The starting design is an 87-residue, three-helix minibinder lying along the helices of its target, an ESAT-6-like protein.

Target: MMAGLIRVTPEQLAGVSSQLNGGAASIDATLAQLASQVAPLGSDWAGVGQARFMALYQQWQQSSRSLHQALVDIAMLMRQASVAYEQNDTQVGASFGR

Starting design: PSKEEEKKKFKKLFKKLLKEKKKNVKILNELLELVDKVIKKIPYESNKDLIESILSKKEKAKDILSDEFSKFDEDEFKEFEKELDND

Predicted starting complex, target first:
Amino acid sequence: MMAGLIRVTPEQLAGVSSQLNGGAASIDATLAQLASQVAPLGSDWAGVGQARFMALYQQWQQSSRSLHQALVDIAMLMRQASVAYEQNDTQVGASFGR
Amino acid sequence: PSKEEEKKKFKKLFKKLLKEKKKNVKILNELLELVDKVIKKIPYESNKDLIESILSKKEKAKDILSDEFSKFDEDEFKEFEKELDND
């Protein structure tokens, strides 16, 4: 596969990190919105349907929290790549062959 | 009477939960594609551990998506509607 080493910039890597954090924030906002809508219903209704909904909702919460964390983790690693690539770019710029 | 309104609220919330689950799948797939496009442009030999860490986290996210999709589907919604209508 071709290298394309000069085509990516630290800014592009940091931009992807920012988009990943944006996606994580969107998931977190949805979690908060649904939590506010579900909380009152759980206190007022105690049927088989409520129990089933709450079980599925809690599973969805767990999956969404895990997805949020995965996006944050990748965003952090992507930021580290941006910093590392910037250091290499500075080194190459100084010697233009490293 | 109030029971019928509560049933409608739960049906709406269940549909919203289905929609948000599908949205999560779409969001992650789009973001993971972006990650793939960018990390293959990073010099691998000097960033091996970092790139492999990113790929590892990406695979974990894919596993979460696969598991989430299989746990919550249209069949679960139909069972919920049937139970709610019988209540």
């Amino acid at each position: 596969m071709m290298a394309g080493l000069i085509r990516v910039t630290p800014e592009q890597l940091a931009g992807v990190s920012s988009q990943l954090n944006g996606g994580a924030a969107s998931i977190d906002a949805t979690l908060a919105q649904l939590a506010s809508q579900v909380a009152p219903l759980g206190s007022d209704w105690a049927g088989v349907g409520q129990a089933r909904f709450m079980a599925l909702y809690q599973q969805w919460q767990q999956s969404s929290r895990s997805l949020h964390q995965a996006l944050v983790d990748i965003a952090m690693l992507m930021r580290q790549a941006s910093v590392a690539y910037e250091q290499n770019d500075t080194q190459v710029g100084a010697s233009f062959g490293r | 009477p109030s029971k019928e309104e509560e049933k409608k609220k739960f049906k709406k919330l269940f549909k919203k939960l289905l929609k948000e689950k599908k949205k999560n799948v779409k969001i992650l797939n789009e973001l993971l594609e972006l990650v793939d496009k960018v990390i293959k442009k990073i010099p691998y030999e000097s960033n091996k551990d970092l790139i492999e860490s990113i790929l590892s986290k990406k695979e974990k996210a894919k596993d979460i998506l696969s598991d989430e999709f299989s746990k919550f589907d249209e069949d679960e919604f139909k069972e919920f509607e049937k139970e709610l209508d019988n209540d």

Binder helix 1 runs from the target's Phe53 and Trp60 to its Leu13 and Val16. Helix 2 follows the target from Ala81 back to Trp60, and helix 3 rests near its Arg52. The interface is largely hydrophobic, with salt bridges to the target's Asp73 and Arg52.

Structures and outcomes alike are computed, with nothing measured in a laboratory. Each variant is compared with the reference, the best design so far. Mutated positions are always the binder's, and the residues they touch are the target's.

## Variant 1

L34I/I64L/F72V alters residues that contact Val16, Ser66 and Leu67, and Leu56, respectively. Against the starting design, the predicted binding outcome is a wash. Both isomer swaps keep their partners, while Val72 no longer reaches Leu56, a contact that seems dispensable here.

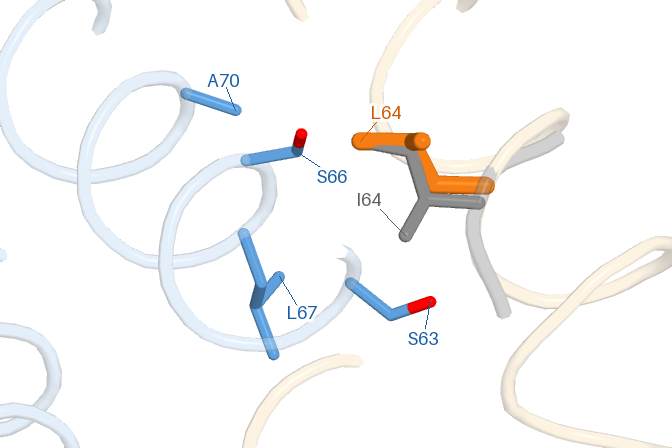
I64L beside the target's Ser63, Ser66 and Leu67, with the old side chain gray, the new one orange and target residues blue. Dashes in these pictures mark polar contacts in a single prediction; the text follows the consensus of the predictions, so the two can differ.

## Variant 2

In L28F/I39K/P43M/D87W, the original Leu28 lies against Leu67 and Leu71, and Pro43 against Tyr85; Ile39 and Asp87 only graze the target. These mutations are predicted to make binding far worse. Trp87 finds Trp45, but Phe28 merely brushes Leu67, and Lys39 and Met43 make no lasting contact. Weaker hydrophobic packing along helix 1 is a plausible cause.

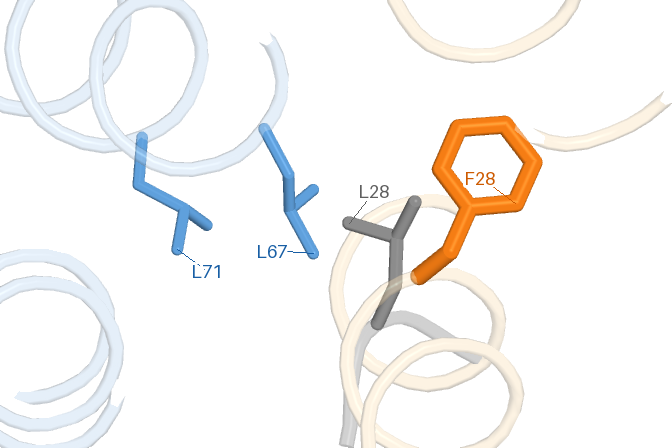
L28F with the target's Leu67 and Leu71.

## Variant 3

F10Q/F14M/V35M replaces two phenylalanines around the target's Phe53 and a valine touching Leu20, Ile74 and Met78. The computation leaves binding about unchanged. Met14 preserves its predecessor's contacts, whereas Gln10 keeps only Trp45 and Met35 only Ile74. The contacts do not explain why this costs so little.

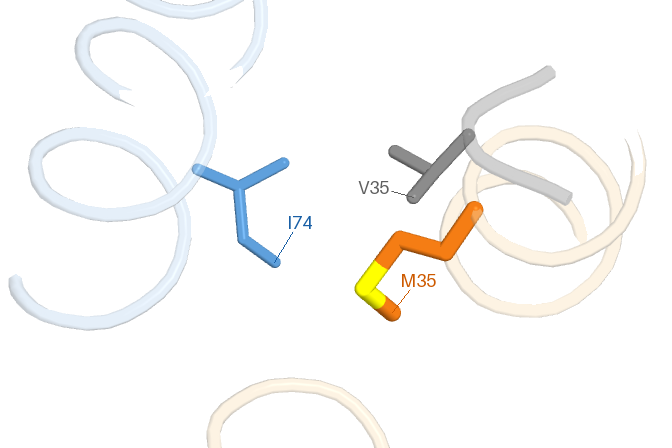
V35M near the target's Ile74, with the old binder laid onto the new pose.

## Variant 4

Before I42L/L50M/I64L/E76K, Ile42 skims Val8 and Leu13, Leu50 touches Leu77 and Ala81, Ile64 touches Ser66 and Leu67, and Glu76 pairs with Arg52. With these mutations installed, the binder is expected to prove equivalent. Leu42 reaches Val8 and Tyr85, Met50 shifts toward Gln80, and Lys76 gives up the salt bridge. Gains and losses may cancel.

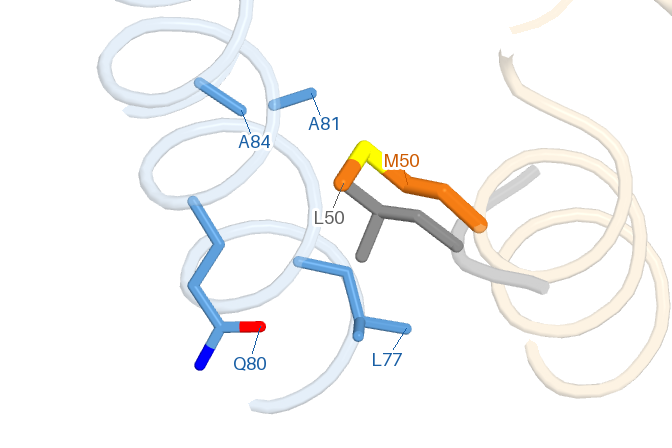
L50M among the target's Leu77, Gln80 and Ala81.

## Variant 5

V35L/P43L/L50I/E79A changes the valine in the Leu20, Ile74 and Met78 patch, the proline on Tyr85, the leucine on Leu77 and a glutamate near Arg52. The combination appears unfavorable to predicted binding. Leu43 forms a backbone hydrogen bond to Tyr85 and Ile50 adds Gln80, but Leu35 retains only Ile74. Since Met35 sheds the same contacts without penalty, that alone cannot explain the decline.

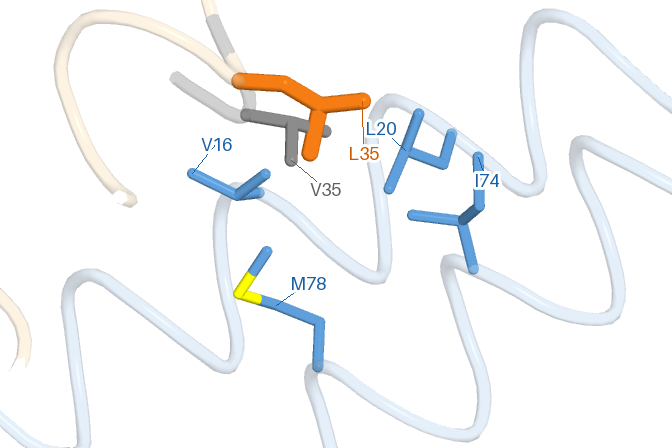
V35L with the target's Val16, Leu20, Ile74 and Met78.

## Variant 6

K16N/P43D/F72Y replaces a lysine lying on Leu34 and Gln37, the proline on Tyr85 and the phenylalanine on Leu56. Carrying it, the binder improves in modelled binding and becomes the reference. Asn16 hydrogen-bonds to Gln37, a natural pairing of amides, and the binder's Lys21 settles on the target's Trp60. Asp43 and Tyr72 touch little. The new contacts may help, though no mutation is isolated.

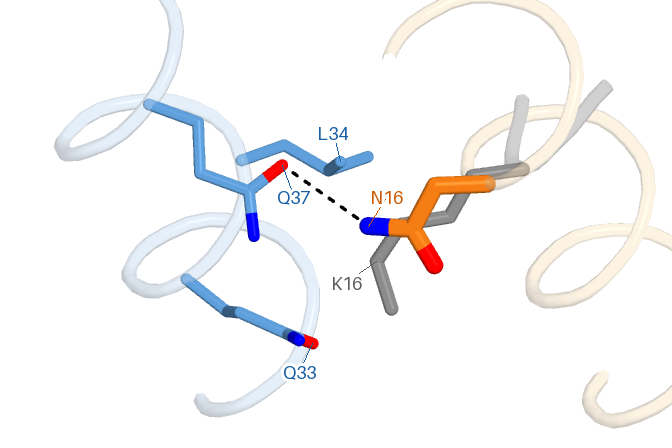
K16N beside the target's Gln33, Leu34 and Gln37.

## Variant 7

In L31F/V35L/K57Q/E68T, the original Leu31 and Val35 share the target's Leu20, Lys57 bridges to Asp73, and Glu68 touches Ser63. The predicted outcome is a large loss. The binder shifts, Phe31 turns to Val16 and Leu20, and Leu35 holds only Met78. Both the Asp73 salt bridge and the hydrogen bond to Gln37 disappear. Added bulk near Leu20 may displace the helix.

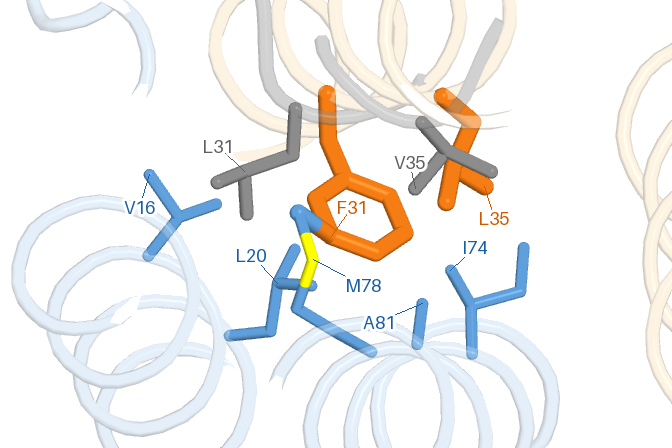
L31F and V35L near the target's Val16, Leu20 and Met78, with the old binder laid onto the new pose.

## Variant 8

F10L/N16K/L34K/K58I acts on residues that meet Leu41, Trp45 and Gln50, bond to Gln37, cover Val16 and graze Ile74, respectively. The variant is predicted to bind no differently. Leu10 stays in the same hydrophobic patch. Lys16 loses the Gln37 hydrogen bond while Lys34 gains one to Gln19, perhaps an even exchange.

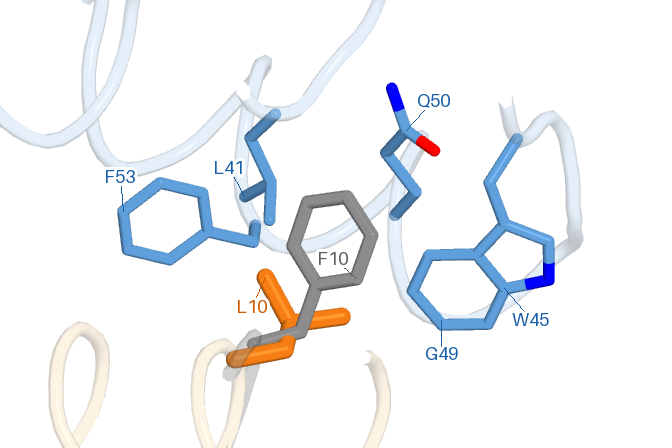
F10L among the target's Leu41, Trp45, Gln50 and Phe53.

## Variant 9

In I27V/L50I/Y72W, the original Ile27 brushes Ser26, Leu50 spans Leu77, Gln80 and Ala81, and Tyr72 has no stable partner. The computation finds binding essentially unchanged. Ile50 keeps Leu77 and Ala81. Trp72 reaches Leu56 and Trp60, but the binder's Lys21 leaves that tryptophan, so one contact may simply replace another.

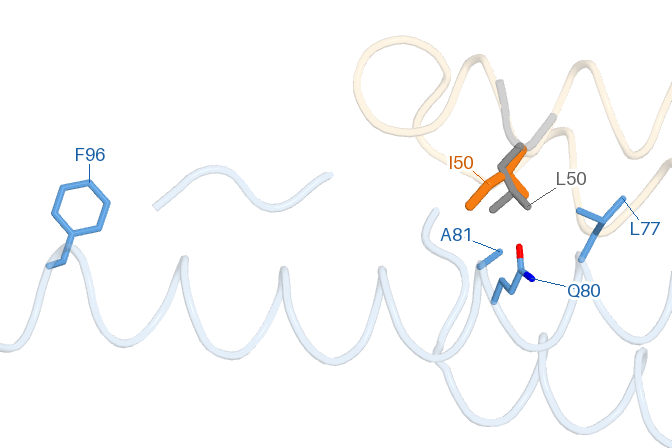
L50I with the target's Leu77, Gln80 and Ala81.

## Variant 10

N24M/I27E/V35T/V38A changes two residues that graze Ser26, the valine in the Leu20 patch and another on Leu13 and Val16. With these installed, the binder is predicted to be superior, and it becomes the reference. Met24 packs against the target's Ile27 and Trp60, a hydrophobic surface suited to its flexible chain. Glu27 and Thr35 touch only lightly, and Ala38 meets Val16 and Met78. The methionine is a plausible contributor, although the smaller residue at 38 may also matter.

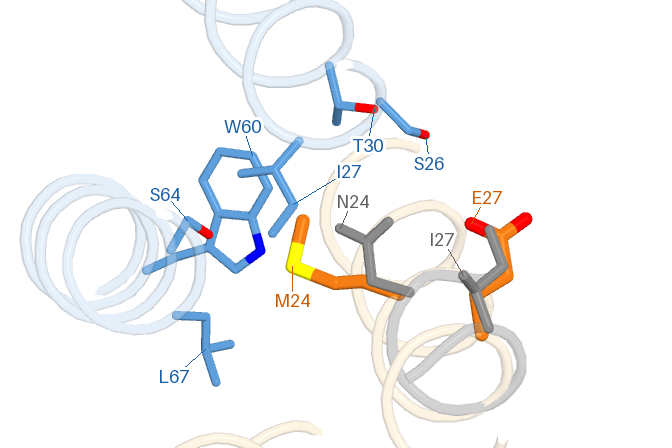
N24M and I27E near the target's Ser26, Ile27, Thr30 and Trp60.

## Variant 11

Before A38G/I42Y/Y72R/L84Y, Ala38 contacts Val16 and Met78, Ile42 contacts Leu13 and Tyr85, Tyr72 now rests on Leu56, and Leu84 skims Gly49. The set appears strongly unfavorable to computed binding. Tyr42 gains partners, including a hydrogen bond to the Ala81 backbone, but Gly38 and Arg72 scarcely touch the target, and the binder's Leu28 loses the target's Leu67. Glycine may loosen the helix, or the tyrosine may crowd its site.

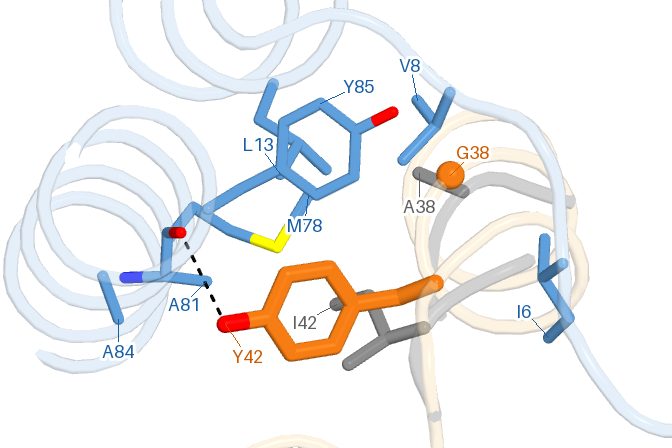
I42Y and A38G among the target's Val8, Leu13, Ala81 and Tyr85.

## Variant 12

N16K/I42M/E79K/E83K replaces the asparagine bonded to Gln37, the isoleucine on Leu13 and Tyr85, and two glutamates by Arg52, of which Glu83 forms a salt bridge. Carrying it, the binder is unchanged in predicted binding. Met42 adds Ala81, the Gln37 hydrogen bond is lost, and both new helix 3 lysines approach the like-charged Arg52. Charge pairing there seems to matter little, unless the methionine compensates.

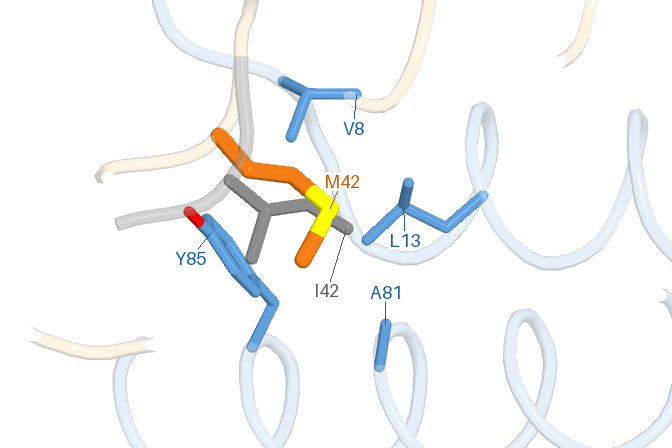
I42M with the target's Leu13, Ala81 and Tyr85.

## Variant 13

In N16Q/A38M/F80Y/E83S, the original residues bond to Gln37, touch Val16 and Met78, cover Gly49 and Phe53, and pair with Arg52, respectively. The predicted outcome is again a wash. Met38 spreads across Val8, Gln12, Leu13 and Val16, and Tyr80 hydrogen-bonds to the Gly49 backbone. These gains may offset the polar links lost to Gln37 and Arg52.

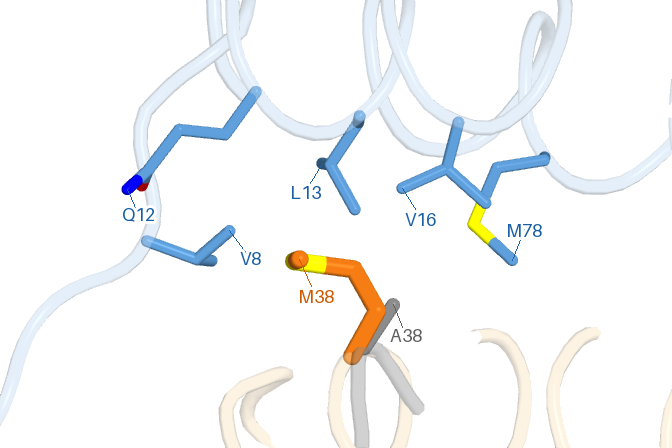
A38M among the target's Val8, Gln12, Leu13 and Val16.

## Variant 14

F10L/M24R/F80L/E83Y replaces two phenylalanines on the target's Phe53, the methionine on Ile27 and Trp60, and the glutamate paired with Arg52. The variant is expected to bind about as well as the reference. Leu10 keeps Phe53, while Leu80 and Tyr83 touch little or nothing. Arg24 lies along Trp60 and Leu67 and hydrogen-bonds to Ser64, suggesting that its long chain can stand in for methionine.

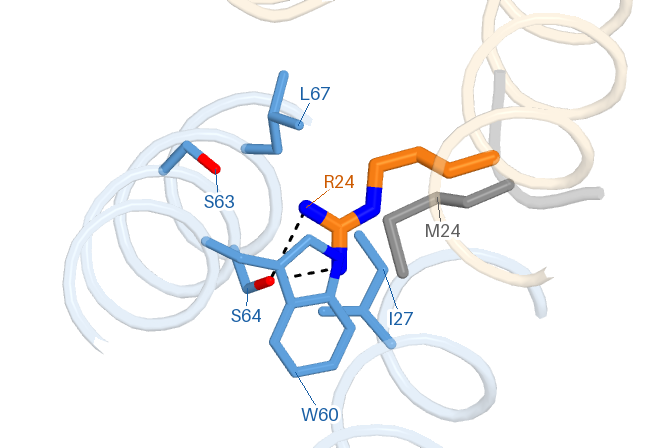
M24R with the target's Trp60, Ser64 and Leu67.

## Variant 15

Before K12S/K21T/I42M/E83Y, Lys12 has no stable partner, Lys21 lies on Trp60, Ile42 contacts Leu13 and Tyr85, and Glu83 bridges to Arg52. The mutations are predicted to strengthen binding, giving a new reference. Thr21 hydrogen-bonds to Trp60, and the binder's Tyr72 now packs against that residue and bonds to its backbone. Met42 adds Ala81, and Tyr83 covers Val48 and Arg52. Both I42M and E83Y appeared in neutral variants, so the gain may arise around Trp60, or from the combination.

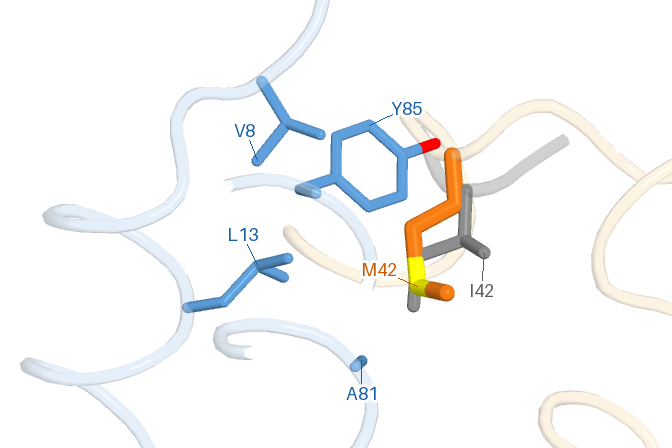
I42M beside the target's Val8, Leu13, Ala81 and Tyr85.

## Variant 16

In L17E/A61S/L65F/Y83F, the original Leu17 lies on Trp60, Ala61 skims Leu67 and Ala70, Leu65 contacts Leu67, and Tyr83 covers Val48 and Arg52. With these mutations installed, the binder is predicted to be markedly inferior. Phe83 keeps its partners and Ser61 still only grazes the target, but Phe65 loses Leu67. Glu17 remains against Trp60, where burying a charge in a hydrophobic setting is probably costly.

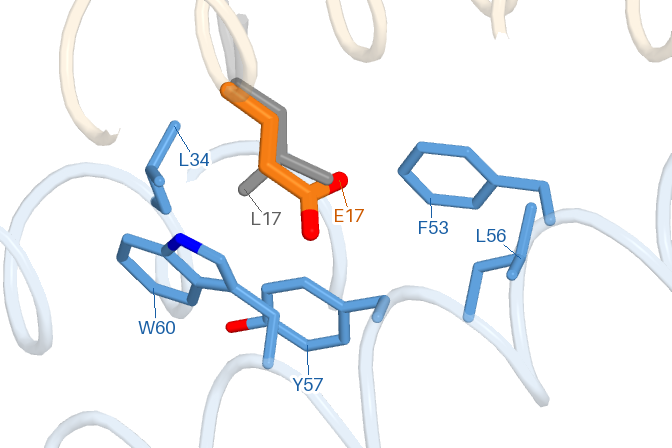
L17E among the target's Leu34, Phe53, Tyr57 and Trp60.

## The resulting design

Variant 15 is the best overall, carrying forward the mutations of variants 6 and 10 with its own. Its interface is confidently modelled, and its predicted binding is far better than that of the starting design.

Final design: PSKEEEKKKFKSLFKNLLKETKKMVKELNELLELTDKAIKKMDYESNKDLIESILSKKEKAKDILSDEFSKYDEDEFKEFEKYLDND

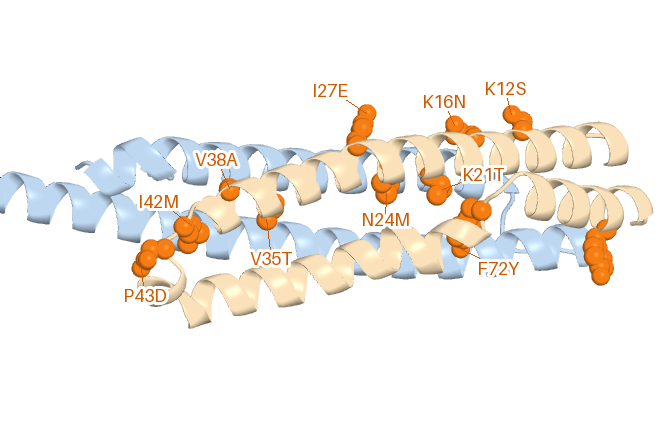
The final complex, with the target pale blue, the binder pale orange and side chains that differ from the start as orange spheres.

The predictions favor a long hydrophobic interface with a few well-placed polar groups. At the target's Trp60 and Leu67, they favor aliphatic binder residues at 17, 28 and 65, a long chain at 24, and hydrogen bonds from Thr21 and Tyr72. Binder Leu31 covers the target's Leu20, Met42 fits among its Leu13, Ala81 and Tyr85, and Leu50 and Ile54 cover its Leu77. Binder Lys57 supplies a positive charge to the target's Asp73. The binder's phenylalanines at 10, 14 and 80, its amide at 16 and its charges facing the target's Arg52 appear more replaceable.

The predictions disfavor variants with phenylalanine at binder positions 28, 31 or 65, glutamate at 17, leucine at 35, or glycine at 38 alongside tyrosine at 42. Each was tried only with other mutations, so these remain inferred risks.